Tuning a minibinder against a bacterial BadM/Rrf2 family transcriptional regulator

The starting design was a 77-residue helical minibinder that laid its second and third helices against a BadM/Rrf2 family transcriptional regulator. No experimental measurements went into this work, so the structures and binding effects are all computational predictions.

Target sequence: MLVSTKGRHALRALVDLAEHQAAGYIPLKQIADRQSISEKYLESILSSLVQHGLLLGRRGRGGGYRLARNARRCTVMSVLTLTEGSISAVPCLEGRSTGCHRASRCRTLAMWEGLDSLVRTYLEGVTIADLMRSPKMAIAAPDARQTTARPGEVSVSDDRVQDP

Starting binder sequence: GLEGMSQKELARRLIEELREFKRRNPNPSEDEIDEEFIRLFQKFYPYLDQDRLSDIFAFLYNNPDDDLEAFLRKIEQ

In silico complex, binder last:
């Protein structure tokens, strides 16, 4: 489970919009310059988000992009669902039902389902507004293992959850 | 559906769907409002002019209980 460059750039662009939205619609060039993303690539991302109603777009003079709803209502999960399709730890969990023919005898499936649930719950709890004020996600001691663990491995941790 | 409608007819139809939503949901949660606004946005996106659609939804998100008819009369000009 890796967030693509598209997903990362989409989140950076949405945070940029949220930070500047008091100026109305934000021209594509300004976002691209601040975020060091090519205009053509950024346009493809933002136009998709407009099509799905997460952004509003205007053409012509004074046009550009803005968040449709308040940044506190725009979850990271909603953005990544559009850029990545599905967010799953393993391919056999993609979509509503798994396509894995080994599901009935897979000894690790329940673990992957648990990981997917934790990731979804976490990303549903993070908004674009949260990223504006606290770009470093502070991790409470018991949650560090849940947010950084590799699939199928217990992450490097000790009795005191402290991961540099 | 919406195929072949003029921009004025499309805007009127959008208002009618919003009024119907309010009648069936007199006290909607924020999540219910968000879901309906996204549904309507996506439904009208292929047909309604993008600038007009954006103006309508910018107004809706900022003025959920205000007089939509007065707003839309201004943008229909």

On helix 2, binder E30, D31 and D34 formed salt bridges with target R73, and D34 also paired with target R69. Further along, binder F41, Q42 and Y45 covered target V50, Q51, H52, G53 and L56, where a helix ends and turns into a strand. On helix 3, binder Q50, D51 and S54 hydrogen bonded to the backbone of target G57 and R59. Nearby, binder D49 and D55 paired with target R59 and R58, respectively, while binder Y61 rested on target A68 and R69.

The first variant, Y45L in helix 2, was computed to be unfavorable relative to the start. The tyrosine had covered target V50 and Q51, whereas leucine reached only Q51. Binder Q42 also lost its hydrogen bond to the target H52 backbone, although binder Q50 gained one to target R59. Leucine is hydrophobic too, but it probably lacked the reach and flat face needed to span this patch.

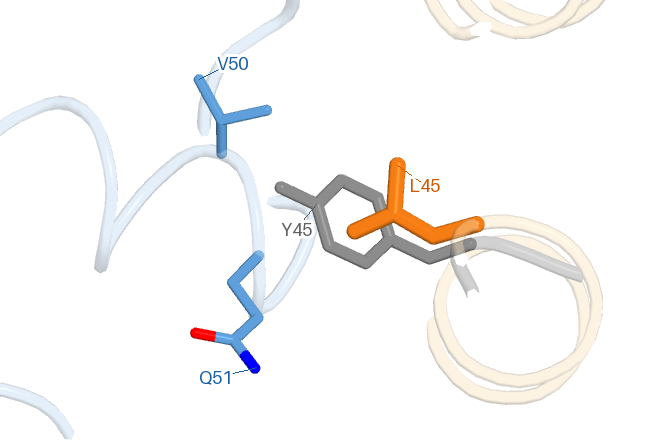
Y45L beside target V50 and Q51, with the old side chain in gray, the new one in orange and target residues in blue. Only one of the repeated predictions is pictured each time, with dashes for its possible hydrogen bonds; the text goes by what most predictions agree on, which may be fewer bonds.

Next came E30S with D51F, a pair predicted to be severely damaging. The model could not place this binder reliably, so there were no new contacts to read. Serine removed a charge partner of target R73, and phenylalanine removed the carboxylate that had bonded to the target R59 backbone. Either could have been responsible.

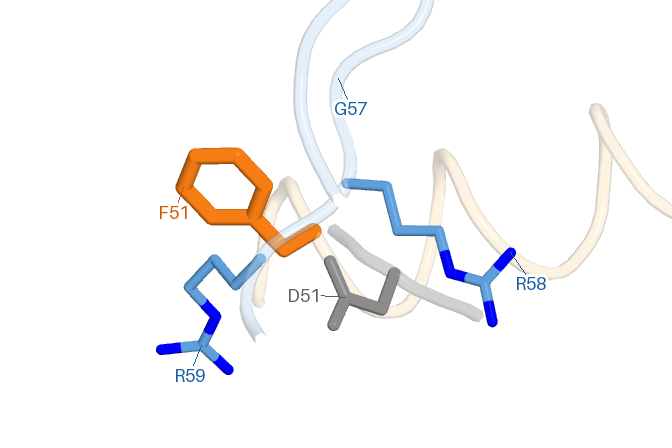
D51F with target G57, R58 and R59.

E30P with S54Q was far less likely to bind, by the model, and its position on the target was uncertain. Proline could not keep the salt bridge to target R73. Binder S54 had bonded to the backbone of target G57, and a glutamine may have been too long for so close an approach.

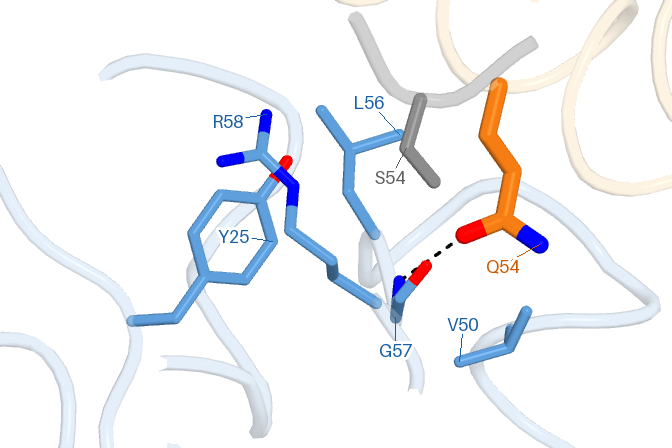
S54Q with target Y25, V50, L56, G57 and R58.

I38L and Q42R, both in helix 2, were together predicted to be advantageous. Isoleucine had only grazed target H52, but leucine settled against target G53. Glycine has no side chain, so it leaves a stretch of backbone that a suitably shaped hydrophobic group can cover. The arginine kept the glutamine's packing on target H52 and its bond to that residue's backbone. The new leucine contact was the visible difference, but neither replacement was tested alone. This variant became the running best.

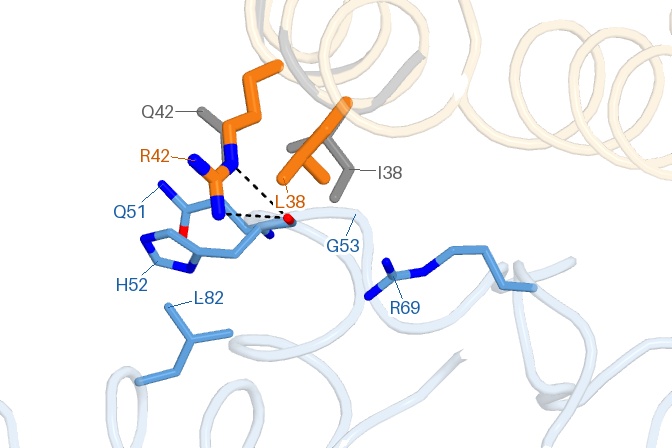
Q42R and I38L with target Q51, H52, G53, R69 and L82.

Combining L38K with Q50F was computed to be highly unfavorable, and no dependable binding geometry emerged. Lysine put a charge where leucine had covered target G53. In the running best, binder Q50 lay along target G57 and R59 and hydrogen bonded to both, which a phenylalanine side chain cannot do.

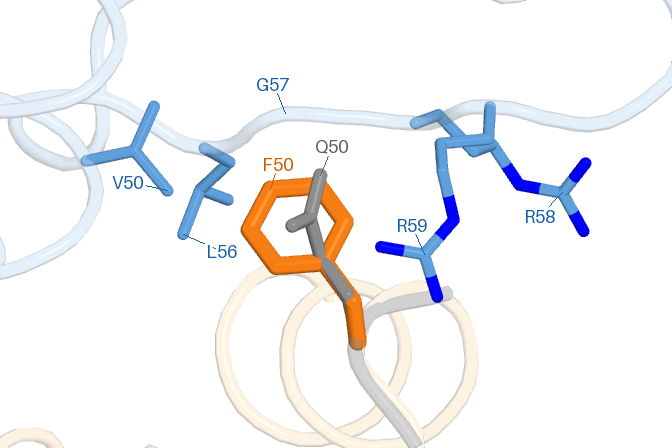
Q50F, laid onto the earlier design's pose, with target V50, L56, G57, R58 and R59.

For D34W with S54F, the model made binding much less likely and settled on no trustworthy arrangement. Binder D34 had sat between the positive charges of target R69 and R73, and tryptophan gave up that pairing. Phenylalanine replaced the small hydroxyl facing target G57 with a bulky ring, plausibly crowding the strand.

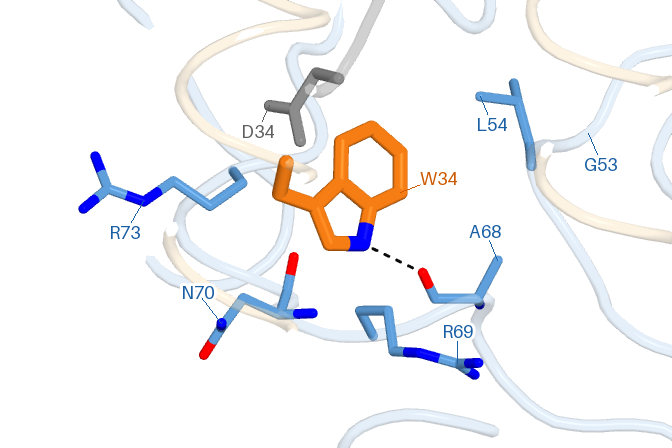
D34W with target G53, A68, R69 and R73.

R42N with Y61P was predicted to be damaging. Neither new residue kept a steady hold on the target, so the bond to the target H52 backbone and the packing on target A68 and R69 disappeared. Binder F37 took over the latter surface and the backbone of binder S54 bonded to target Y25, but binder L38, F41 and Y45 lost their contacts with target G53, L56 and V50, respectively. This suggested a shifted binder. Asparagine may have been too short to reach, and proline, which has no backbone NH, may have distorted helix 3.

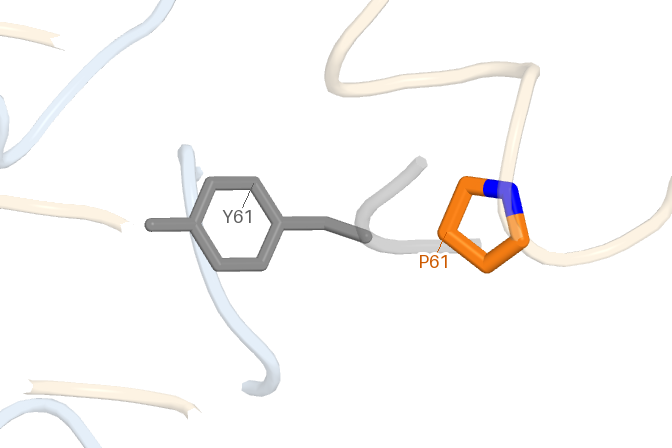
Y61P, with the old binder laid onto the new pose and no target residue close enough to draw.

The pair L38R and S54Y was computed to be strongly unfavorable, leaving the docking unresolved. Arginine brought a long, charged side chain to the spot over target G53. Tyrosine has a hydroxyl, as serine does, but carries it much further from the helix, probably too far to reproduce the bond to target G57.

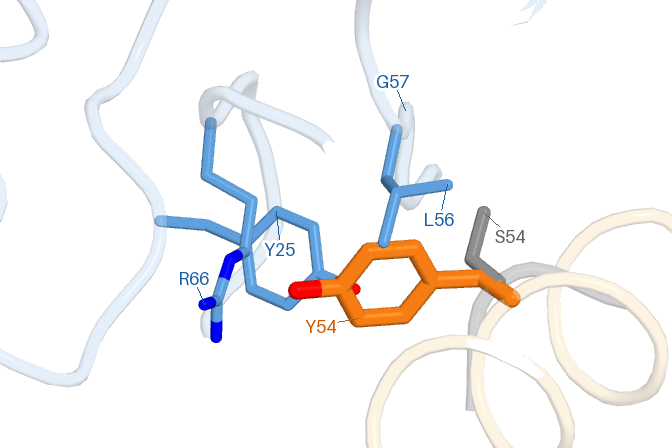
S54Y, laid onto the earlier design's pose, with target Y25, L56, G57 and R66.

With A11T in helix 1 and I33R in helix 2, the binder was more likely to bind, by the model. Neither position made steady contact with the target before or after, and binder D34 actually lost its salt bridge to target R69. The contacts did not explain the gain. Both replacements were carried forward in the new running best.

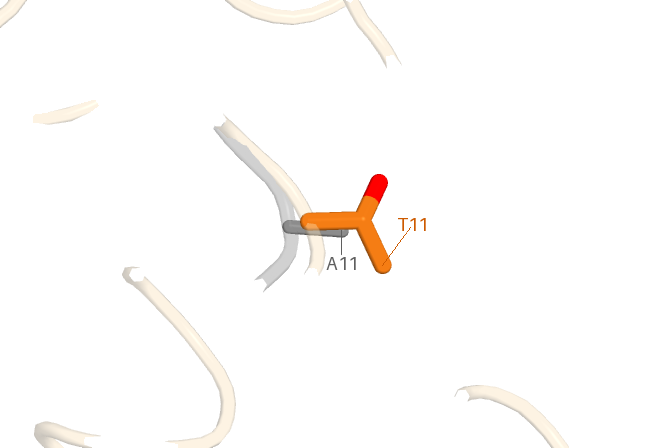
A11T, with no target residue close enough to draw.

Q50W with D55N, both in helix 3, was predicted to be very damaging, and the model gave no convincing placement. Tryptophan was a large, rigid substitute for the glutamine that bonded to target G57 and R59. Asparagine is about the size of aspartate, but being neutral it could not form the salt bridge to target R58. The two effects could not be separated.

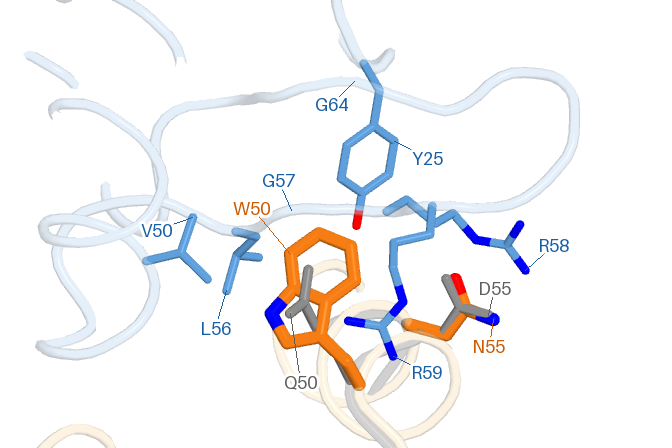
Q50W and D55N, laid onto the earlier design's pose, with target L56, G57, R58 and R59.

The single replacement F41Y in helix 2 was computed to be favorable. The ring still lay on target G53 and L56, and its added hydroxyl hydrogen bonded to the backbone of target V50. Binder D51 also gained a salt bridge to target R58. Carbonyls near the end of a helix often have room for another hydrogen bond, which may be why tyrosine suited this spot: it added a polar anchor while keeping the packing. The variant became the running best.

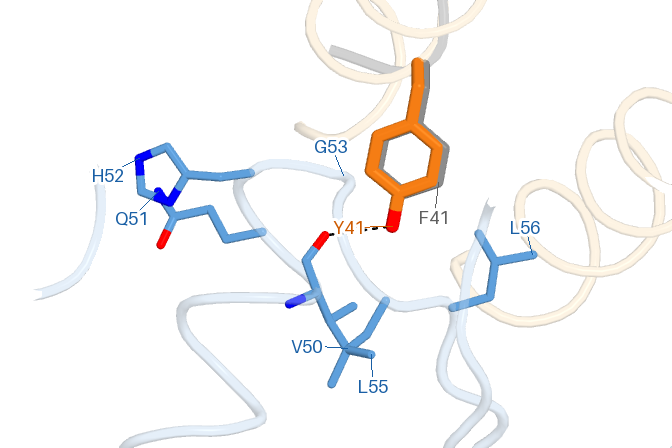
F41Y with target V50, G53 and L56 among the surrounding residues.

Binding became far less likely, by the model, with D34R and S54F, and the complex could not be modelled with confidence. Arginine reversed the charge that had paired with target R73, presumably turning attraction into repulsion. Phenylalanine again took away the serine hydroxyl at target G57. Every variant that enlarged binder S54 had lost a reliable pose, though each carried a second replacement as well.

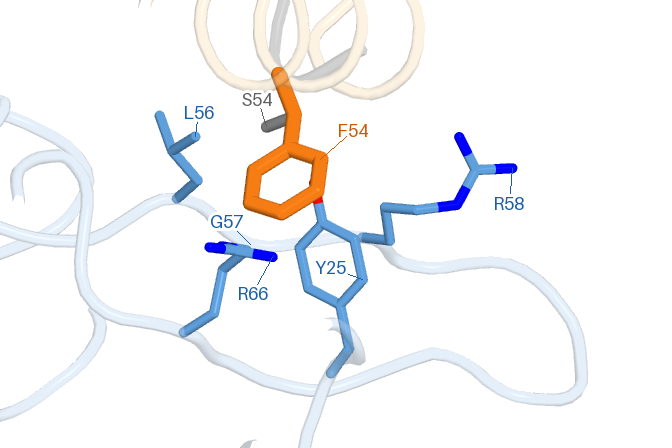
S54F, laid onto the earlier design's pose, with target Y25, L56, G57, R58 and R66.

D34Y with D51E was computed to be unfavorable. The tyrosine leaned on target R69 but gave up the salt bridge to target R73. The glutamate still touched target R58, yet lost both the salt bridge to it and the aspartate's bonds to the backbone of target R59 and G60. Binder F57 also came away from target L56. Since glutamate has the same charge as aspartate, its extra methylene probably carried the carboxylate out of position for that loop.

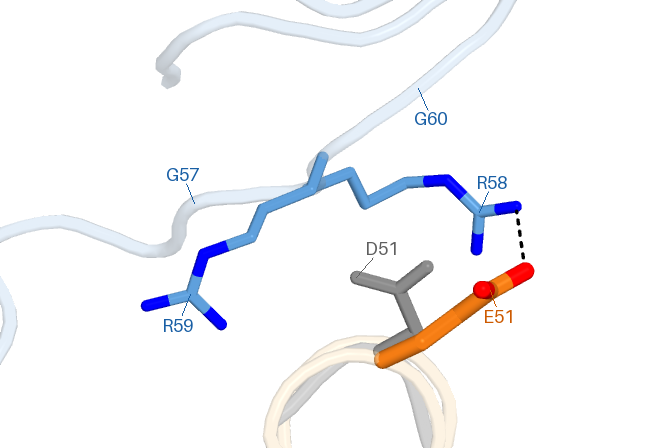
D51E with target G57, R58, R59 and G60.

The model predicted heavy damage from Y45S with D55Q. Serine only brushed target Q51 and left target V50, fitting the earlier suggestion that this position needs a broad side chain. Glutamine made no lasting contact where aspartate had paired with target R58. Binder D51 lost its own bridge to that arginine and binder F57 lost target L56, and new packing of binder Q50 on target V50 did not compensate.

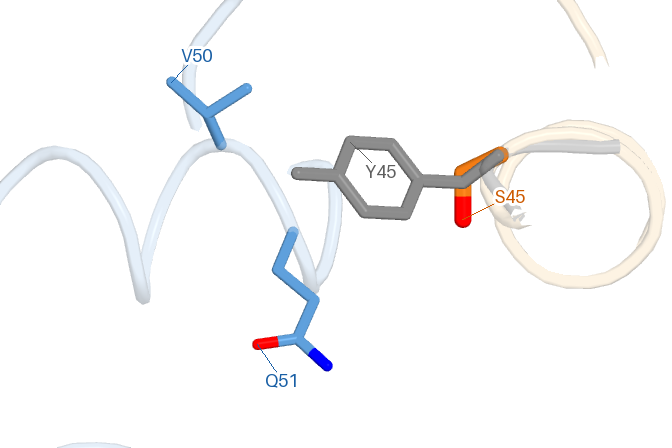
Y45S with target V50 and Q51.

R42G with D55F was much less likely to bind, by the model. Glycine had no side chain to bond to the target H52 backbone, and it also tends to loosen helices. Phenylalanine found no stable contact in place of the salt bridge to target R58. As with D55Q, binder D51 lost its bridge too, hinting that the two aspartates held that arginine in place together.

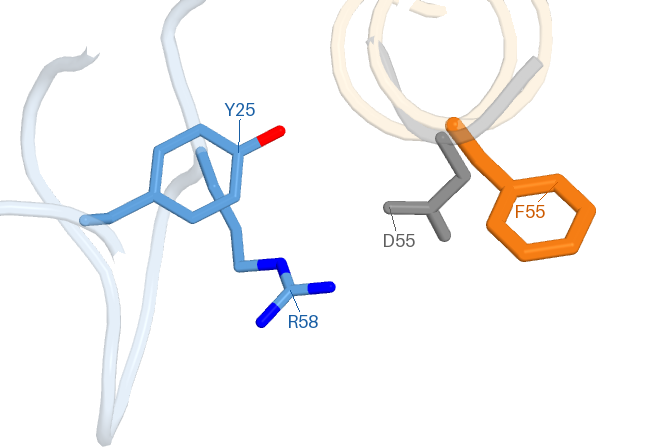
D55F with target Y25 and R58.

The best design overall was the F41Y variant, which carried A11T, I33R, I38L, F41Y and Q42R. It was far more likely to bind than the start, by the model, and its interface was predicted with confidence.

Final binder sequence: GLEGMSQKELTRRLIEELREFKRRNPNPSEDERDEEFLRLYRKFYPYLDQDRLSDIFAFLYNNPDDDLEAFLRKIEQ

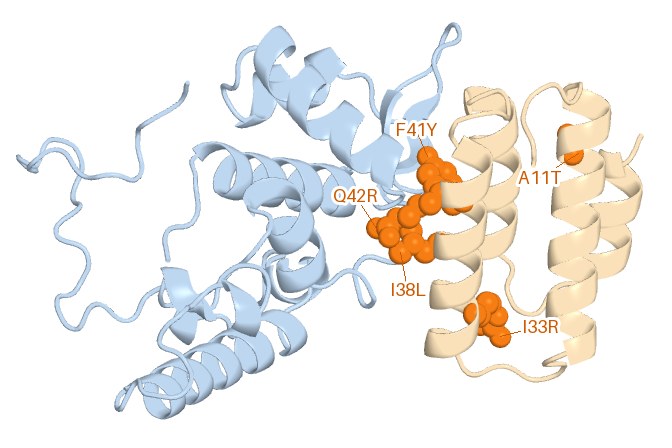
The whole final complex, with the target in pale blue, the binder in pale orange and the side chains that differ from the start as orange spheres.

Taken together, the predictions favored a binder with a hydrophobic and aromatic center flanked by acidic groups. In the center, that meant binder L38 over target G53, binder Y41 packing on target G53 and L56 while bonding to the V50 backbone, and binder Y45 spanning target V50 and Q51. Binder F57 and Y61 added cover over target L56, A68 and R69, and position 42 did best with a long donor able to reach the target H52 backbone. On the flanks, the favored design offered binder E30, D31 and D34 to target R73, and binder D51 and D55 to target R58. Along the backbone from target G57 to G60, it kept polar side chains of fitting length: glutamine at binder position 50, aspartate at 51 and serine at 54.

The predictions disfavored bulky rings at binder positions 50, 51 and 54, loss of the acids facing the target's arginines, positive charge at 38, shorter side chains at 42 and 45, and proline in the contacting helices. Only the preferences for tyrosine at binder positions 41 and 45 came from single replacements, so the rest, drawn from paired changes, were less certain.